# Nanobody edits against a DUF222 domain-containing protein

Target, DUF222 domain-containing protein from Tsukamurella: MEEDGGVGEDRPPDGGVVDLLCSMERQRCRTVFEQYRLAVELLRQRVCERVAAGLPQERWQQGVAAEVGLALRMSQHAAARLLARGVELEKNLPHTRTRLREGDLSPEAIPVIVGGLAHL

Starting binder, a nanobody (VHH): EVQLVESGGGLVQTGGSLRLSCTASGSILLIFRIGWYRQVPGTQYELVAGINVFGGTDYEDSVKGRFTISRDNAKNTLYLQMNSLKPEDTGMYYCAGQGFSEDDNSWGQGTQVTVSS

Computed backbone of the complex, before any changes:
Amino acid sequence: MEEDGGVGEDRPPDGGVVDLLCSMERQRCRTVFEQYRLAVELLRQRVCERVAAGLPQERWQQGVAAEVGLALRMSQHAAARLLARGVELEKNLPHTRTRLREGDLSPEAIPVIVGGLAHL
Amino acid sequence: EVQLVESGGGLVQTGGSLRLSCTASGSILLIFRIGWYRQVPGTQYELVAGINVFGGTDYEDSVKGRFTISRDNAKNTLYLQMNSLKPEDTGMYYCAGQGFSEDDNSWGQGTQVTVSS
Repeated sequence: MEEDGGVGEDRPPDGGVVDLLCSMERQRCRTVFEQYRLAVELLRQRVCERVAAGLPQERWQQGVAAEVGLALRMSQHAAARLLARGVELEKNLPHTRTRLREGDLSPEAIPVIVGGLAHL
Repeated sequence: EVQLVESGGGLVQTGGSLRLSCTASGSILLIFRIGWYRQVPGTQYELVAGINVFGGTDYEDSVKGRFTISRDNAKNTLYLQMNSLKPEDTGMYYCAGQGFSEDDNSWGQGTQVTVSS
């Protein structure tokens, strides 16, 4: 009686905590993707505004790294790297960008992939 | 850090042509815009031409139609093709990079262009 279904019926559901971990990591990937996308969008927006205002091109990117840094609570140095990676993802790495958005690629891989290209 | 090295300067007669090169090395992805600047004796530096990461170009009015900026992605090299040169184009030409942050700005050492009449 006690042996009739114990193994099959006692099995815990697959992937309860693991499924939550996967879900949280996918959310983190999507958030990092959105940070890259929005940082580049802010850059484009400031560039468009400065073009319309007739400013010389030397001024088009000024202060954008500082704005991103304040918004994301990071240094201007780190924000500049985030912007640079965002532009590179958009221009030259569209498949990598899509994999990040879908949660198929760790956010920590992005600096490595982009940095590897910079060493060519 | 980004290093920029110019080449291609020299002596040319009025109406002639030169092509300047700017080869970038190091952390080149940190550069939002690369431009050519020149210093004509007795004047401040002036923009000649520039190009940014989105492909937008700019030119000083006196060189429009005569100078063309372009790049070779495979060589990390920026070119300035200078045609119909005039004596007033004489000067030291510098390649300069403007980073996404000012901390990443860089200048080359310059290359002399002399246009004789």

Every structure and every binding outcome on this page is computed, with a model judging each interface in silico; nothing has been measured in a lab. Residues are numbered sequentially along each chain shown, not by an antibody numbering scheme.

Step 1. The edit is I to F at position 31, in the binder's CDR1. Computed binding stays about where it was, so the starting design remains the current lead. I31 has no lasting contact with the target, and neither does F31. The changes are among its neighbours: the binder's S27 gains a hydrogen bond to the target's E88, and L29 now touches V87 and K91 but leaves V114. L30 loses R81, and R33 loses its packing against E58. Position 31 probably points away from the target, which would explain why a larger aromatic side chain matters so little.

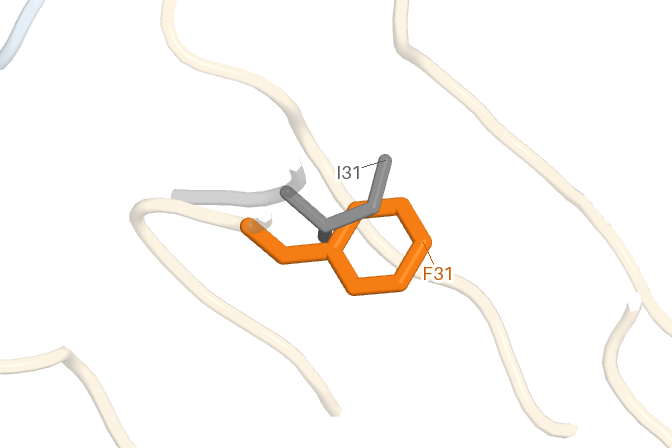
Close-up of I to F at position 31, old side chain in gray and new one in orange; no target residue is close enough to be drawn in blue. Throughout, dashed lines are the polar contacts of just the one model drawn; a bond that most other predictions lack is treated as absent in the text.

Step 2. The edit is G to I at position 56, in CDR2. Computed binding goes up, and the edited design becomes the current lead. G56 has no side chain to offer and makes only slight contact with the target's Q57. I56 reaches the target's W60 and rests against it. Elsewhere, the binder's R71 is no longer close to the target's K91, a pairing of two positive charges. The likely reason for the gain is that isoleucine adds a nonpolar surface next to a large aromatic one.

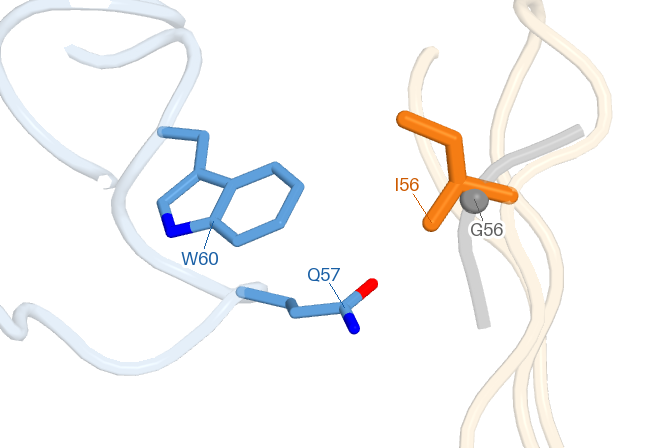
Close-up of G to I at position 56, with the target's Q57 and W60.

Step 3. Two edits come together: L to F at position 30, in CDR1, and S to W at position 101, in CDR3. Predicted binding is weaker, and the current lead stays. L30 sits against the target's R81 and L120; F30 keeps R81 and trades L120 for A84. S101 only grazes Q76 and A80, whereas W101 lies against H77. The binder's F54 also gains V47 and Q98 gains a hydrogen bond to Q61, while D104 loses its salt bridge with R81. The pair cannot be separated here, though tryptophan's bulk may be hard to fit where serine had only light contact.

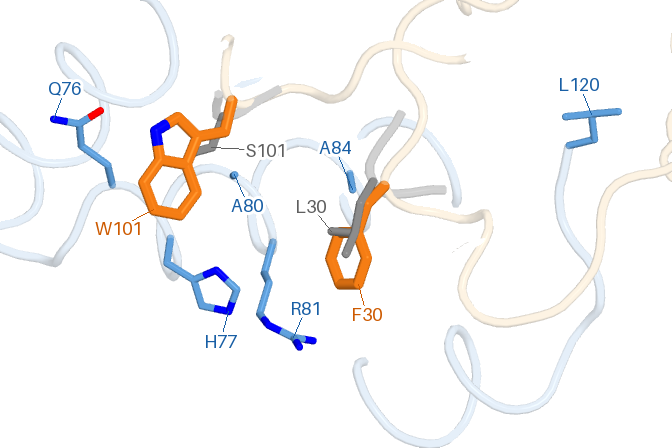
Close-up of L to F at position 30 and S to W at position 101, with the target's Q76, H77, A80, R81, A84 and L120.

Step 4. The edit is F to V at position 54, in CDR2. Predicted binding is far weaker, and the current lead stays. F54 lies against the target's L43 and R44, covering the nonpolar side chain of one and part of the long side chain of the other. With V54 the model no longer places the binder with confidence, so there are no new contacts to compare. Valine is also nonpolar, so the loss probably comes from its smaller size and missing aromatic ring.

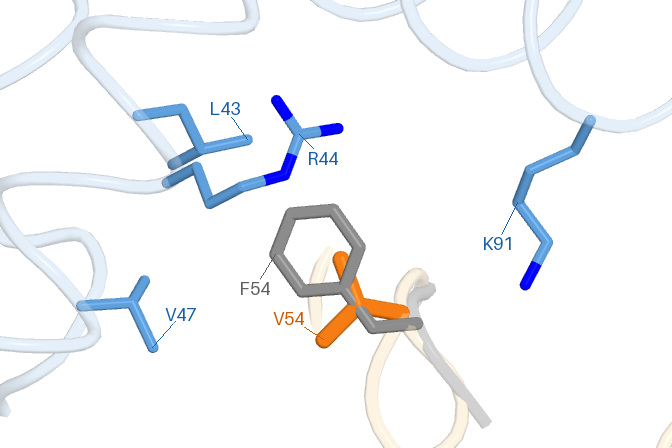
Close-up of F to V at position 54, with the target's L43, R44, V47 and K91.

Step 5. Two edits come together: R to K at position 33, in CDR1, and S to T at position 101, in CDR3. Computed binding is essentially unchanged, and the current lead stays. R33 packs against the target's Q57 and E58, with a hydrogen bond to the first and a salt bridge to the second; K33 keeps only the packing on Q57. T101 settles against Q76 and H77, where S101 made slight contact with Q76 and A80. L30 gains A80, N73 gains a hydrogen bond to E88, and D104 again loses its salt bridge with R81. Gains and losses may simply offset each other, so neither salt bridge looks decisive.

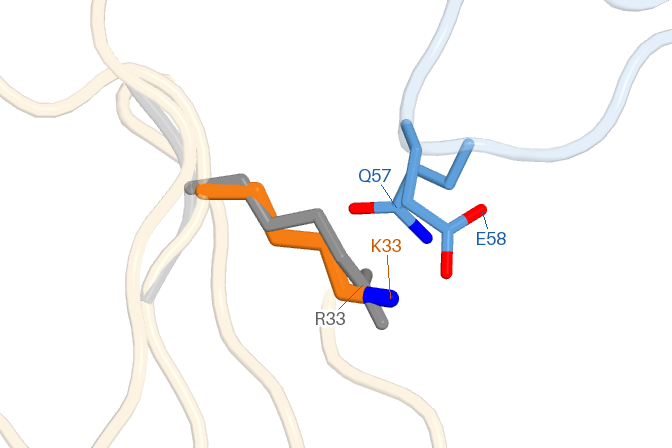
Close-up of R to K at position 33, with the target's Q57 and E58.

Step 6. The edit is D to N at position 58, in CDR2. Computed binding holds level, and the current lead stays. D58 packs against the target's Q57 and hydrogen-bonds to it. N58 keeps the packing but not the hydrogen bond. Asparagine is nearly the same size as aspartate but carries no charge, so the small effect suggests that the charge here contributes little.

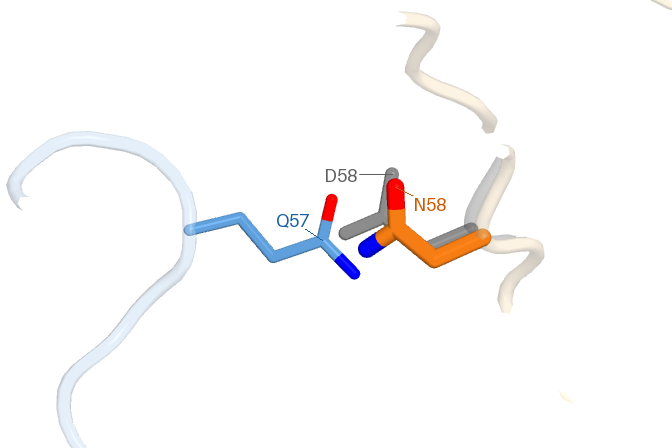
Close-up of D to N at position 58, with the target's Q57.

Step 7. The edit is F to V at position 100, in CDR3. Computed binding goes down sharply, and the current lead stays. F100 is buried among the target's L43, A80, L83 and A84, a wholly nonpolar group on its helices. With V100 the modelled complex is too uncertain to read any contacts from it. Valine suits such surroundings chemically, so the likely problem is that it is too small to fill the space phenylalanine occupies.

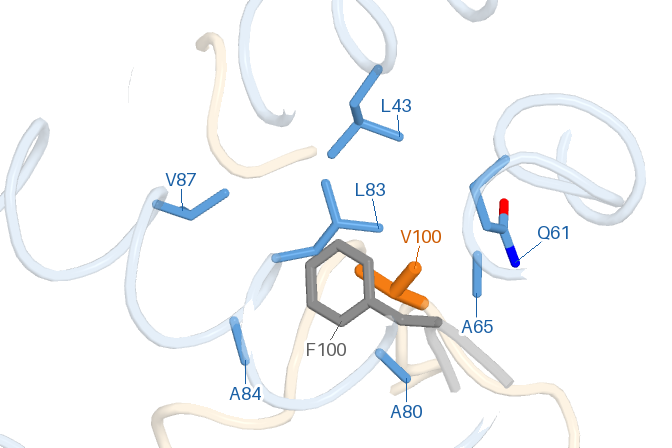
Close-up of F to V at position 100, with the target's L43, Q61, A65, A80, L83, A84 and V87.

Step 8. Two edits come together, both in CDR1: G to Q at position 26 and F to L at position 32. Predicted binding is far weaker, and the current lead stays. G26 makes only slight contact with the target's A118, while F32 packs against L43, V47, W60 and Q61. Neither replacement has a reliable modelled position. The two effects cannot be told apart, but F32 has much more contact to lose, and leucine lacks its aromatic ring.

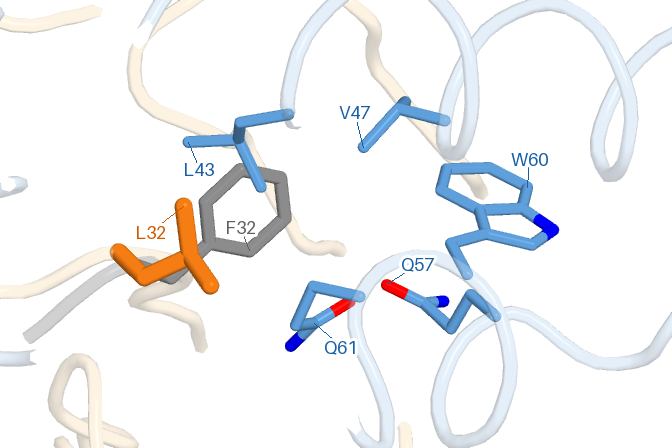
Close-up of F to L at position 32, with the target's L43, V47, Q57, W60 and Q61.

Step 9. Two edits come together, again in CDR1: S to T at position 27 and F to K at position 32. Computed binding falls a long way, and the current lead stays. The side chain of S27 hydrogen-bonds to the target's backbone at A118, and the residue also touches L120. F32 holds the same four target residues as in the step before. After the edits, the model gives no trustworthy placement for either residue. The cause is not isolated, though a positively charged lysine is probably a poor substitute beside L43, V47 and W60.

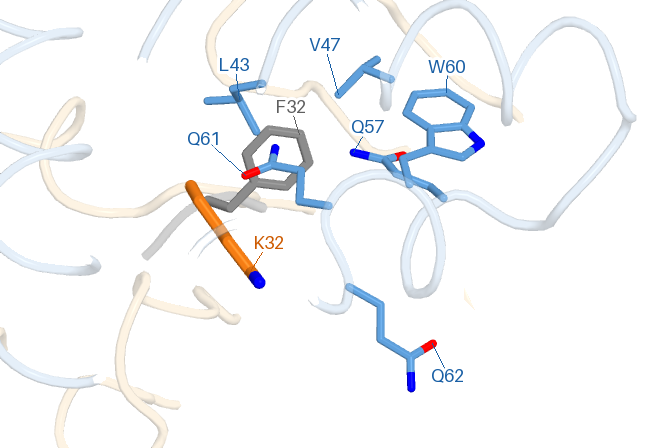
Close-up of F to K at position 32, with the target's L43, V47, Q57, W60, Q61 and Q62.

Step 10. Two edits come together: R to W at position 33, in CDR1, and D to N at position 58, in CDR2. Predicted binding is stronger, and the double edit becomes the current lead. W33 still packs against the target's Q57 and E58, but without R33's hydrogen bond and salt bridge. N58 now has only slight contact with Q57, while the neighbouring N52 gains both packing and a hydrogen bond there. D to N at position 58 changed nothing noticeable alone in step 6, so the gain probably depends on tryptophan's broad aromatic surface, either by itself or in combination with N58.

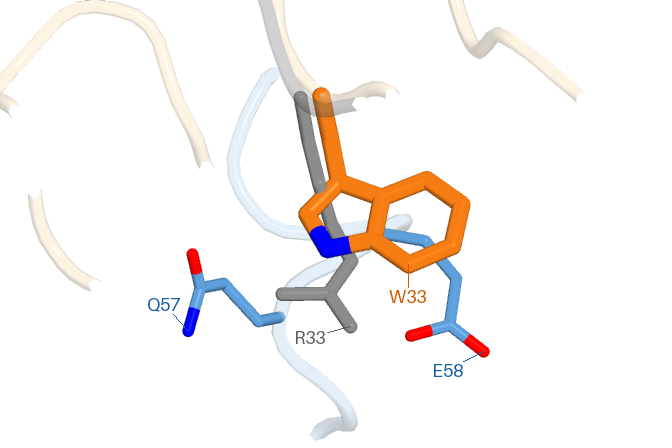
Close-up of R to W at position 33, with the target's Q57 and E58.

Step 11. The edit is N to T at position 58, in CDR2. Computed binding goes down, and the current lead keeps N58. N58 lies loosely near the target's Q57, while T58 forms a hydrogen bond to it. By contacts alone this looks like an improvement, so they do not explain the result. One added hydrogen bond is no guarantee of a better interface.

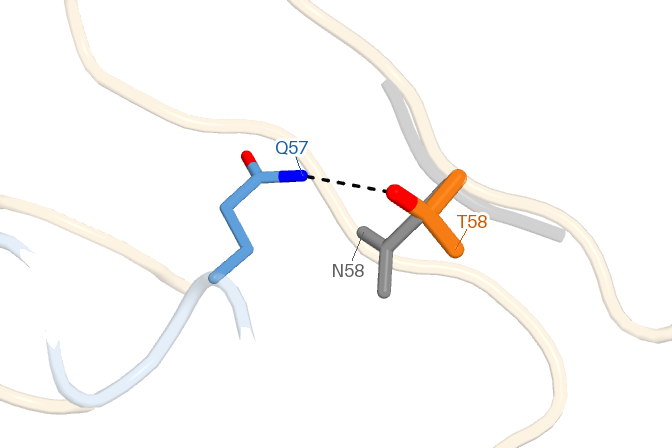
Close-up of N to T at position 58, with the target's Q57.

Step 12. Two edits come together: F to K at position 32, in CDR1, and G to K at position 99, in CDR3. Predicted binding is much weaker, and the current lead stays. F32 packs against the target's L43, W60 and Q61, and the backbone of G99 hydrogen-bonds to Q61. Neither lysine is placed with any confidence. The blame cannot be divided between them, but exchanging an aromatic side chain for a charged one beside L43 and W60 is a plausible part of the loss.

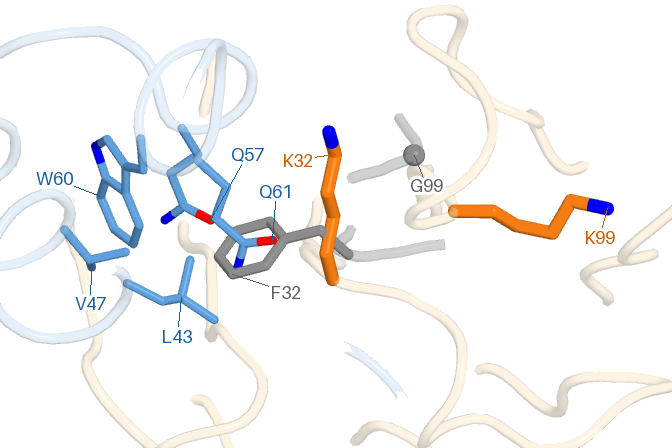
Close-up of F to K at position 32 and G to K at position 99, with the target's L43, V47, Q57, W60 and Q61.

Step 13. The edit is N to Y at position 52, in CDR2. Computed binding drops steeply, and the current lead stays. N52 packs against the target's Q57 and hydrogen-bonds to it. Y52 leaves the model without a dependable arrangement. Tyrosine can also form hydrogen bonds, so its much larger size is the likelier difficulty.

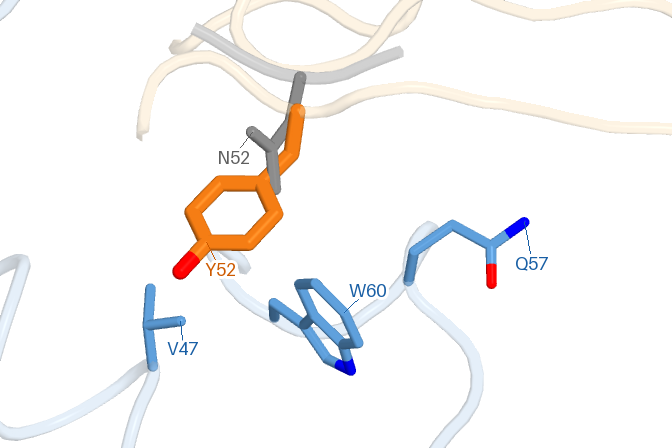
Close-up of N to Y at position 52, with the target's V47, Q57 and W60.

Step 14. The edit is F to G at position 32, in CDR1. Predicted binding is far weaker, and the current lead stays. F32 covers the target's L43, W60 and Q61; G32 has no side chain to cover them, and the model finds no convincing placement. This edit stands alone, so losing the phenylalanine is by itself enough for a large predicted drop, probably because its nonpolar contact area disappears.

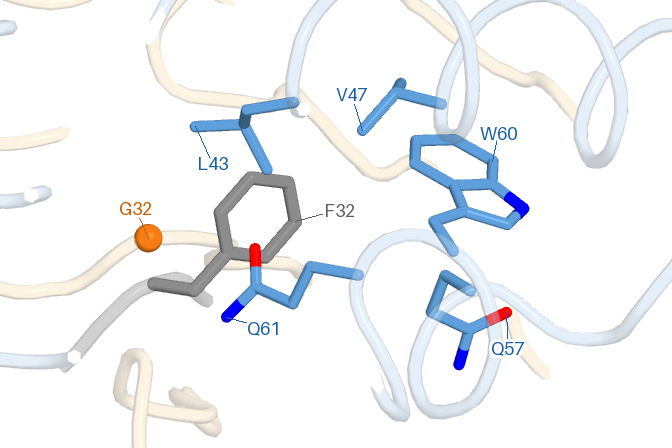
Close-up of F to G at position 32, with the target's L43, V47, Q57, W60 and Q61.

Step 15. The edit is F to Y at position 32, in CDR1. Computed binding goes down, though not as severely as with glycine, and the current lead stays. Y32 packs against the same target residues as F32: L43, W60 and Q61. The binder's F54 even gains contact with V87. The contacts therefore do not account for the drop; the added polar hydroxyl may be unwelcome in a largely nonpolar spot.

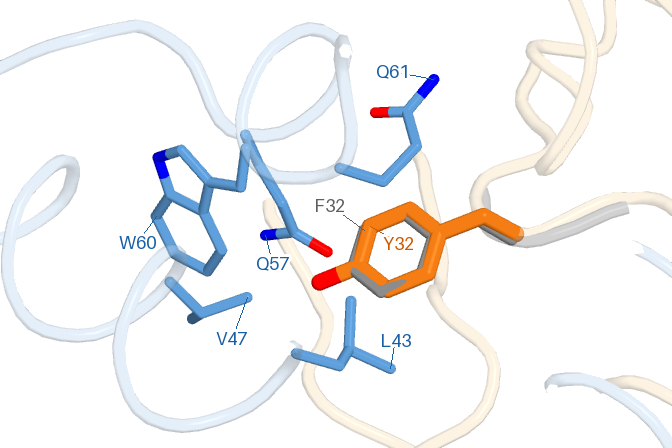
Close-up of F to Y at position 32, with the target's L43, V47, Q57, W60 and Q61.

Step 16. The edit is V to L at position 53, in CDR2. Predicted binding is weaker, and the current lead stays. V53 packs against the target's V87, and its backbone hydrogen-bonds to K91. L53 keeps the backbone bond but loses V87. F54 picks up V87, the backbone of T57 gains a hydrogen bond to Q57, and F100 gains Q61; against that, F32 loses W60 and N52 loses its packing on Q57. Leucine is just as nonpolar, so its different size and shape may be what disturbs the fit.

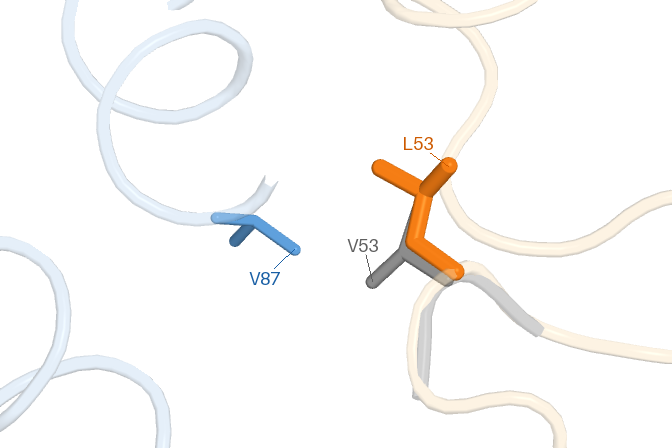
Close-up of V to L at position 53, with the target's V87.

Step 17. The edit is S to G at position 101, in CDR3. Computed binding goes up, and the edited design becomes the current lead. S101 makes slight contact with the target's Q76 and A80; G101 has equally light contact with Q61, A65 and A80. The larger change is that the binder as a whole settles differently. S27 gains a hydrogen bond to E88 and a backbone-to-backbone one with L117, and L30 gains A118. In exchange, L29 loses E88, L30 loses R81 and W33 loses E58. Glycine's small size may allow this new arrangement, but no single contact can be given the credit.

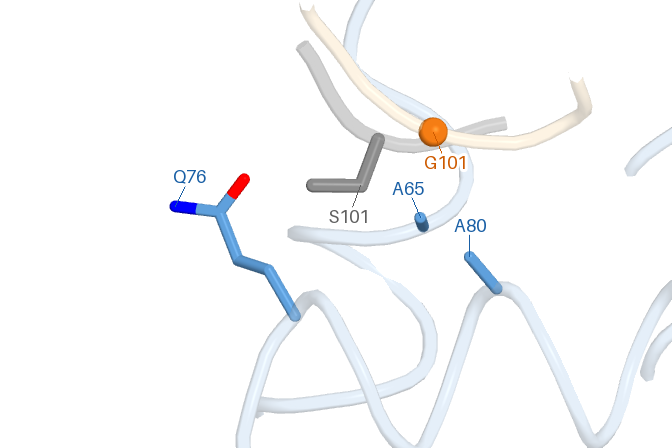
Close-up of S to G at position 101, with the target's A65, Q76 and A80.

The best design overall is the one from step 17. It carries G to I at position 56, R to W at position 33, D to N at position 58 and S to G at position 101, and its predicted binding is far stronger than that of the starting design.

Final binder: EVQLVESGGGLVQTGGSLRLSCTASGSILLIFWIGWYRQVPGTQYELVAGINVFGITNYEDSVKGRFTISRDNAKNTLYLQMNSLKPEDTGMYYCAGQGFGEDDNSWGQGTQVTVSS

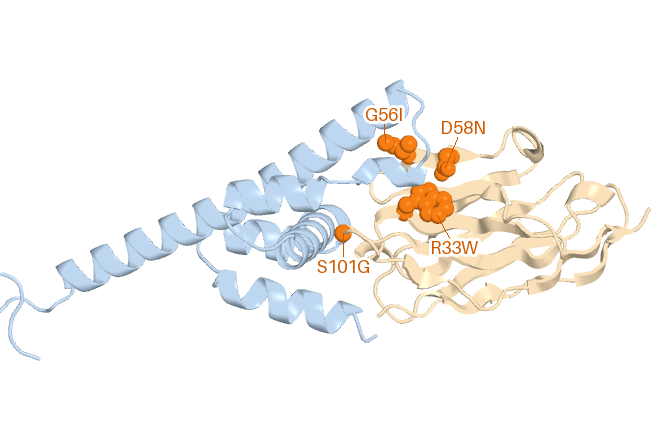
The whole final complex, with the target in pale blue, the binder in pale orange and the side chains that differ from the start as orange spheres.

## What this target wants from a binder

The predictions favor a binder that sets large nonpolar side chains against the target's helices. Three phenylalanines carry much of the interface. In the final model, F32 packs on the target's L43, V47, W60 and Q61; F54 on V40, L43, R44 and V47; and F100 on L43, A80, L83, A84 and V87. Valine at position 54 or 100 costs a great deal, so being nonpolar is not enough: size, and probably the aromatic ring, matter too. Position 32 is stricter still. Glycine alone is far worse, and even tyrosine is worse. Leucine and lysine appear only in far weaker double edits, so their own share is unproven.

Around the target's Q57 and W60, the predictions favor a closely fitted patch. Isoleucine suits position 56 better than glycine. Tryptophan at 33 with asparagine at 58 beats the original arginine and aspartate, though how the two share that gain is unsettled. Asparagine is preferred to threonine at 58, and to tyrosine at 52. Valine is preferred to leucine at 53, near V87.

Position 101 favors glycine. Threonine there came with no clear change and tryptophan with a loss, each alongside another edit, so a general rule against bulk is only tentative. Position 31 tolerates phenylalanine without benefit. Positions 26, 27, 30 and 99 were changed only in pairs, so their own preferences remain open.

The predictions advise against shrinking the phenylalanines or crowding position 52. They also warn against counting polar contacts: a new hydrogen bond at 58 came with weaker predicted binding, while giving up the salt bridge at 33 came with stronger predicted binding once tryptophan and N58 were in place.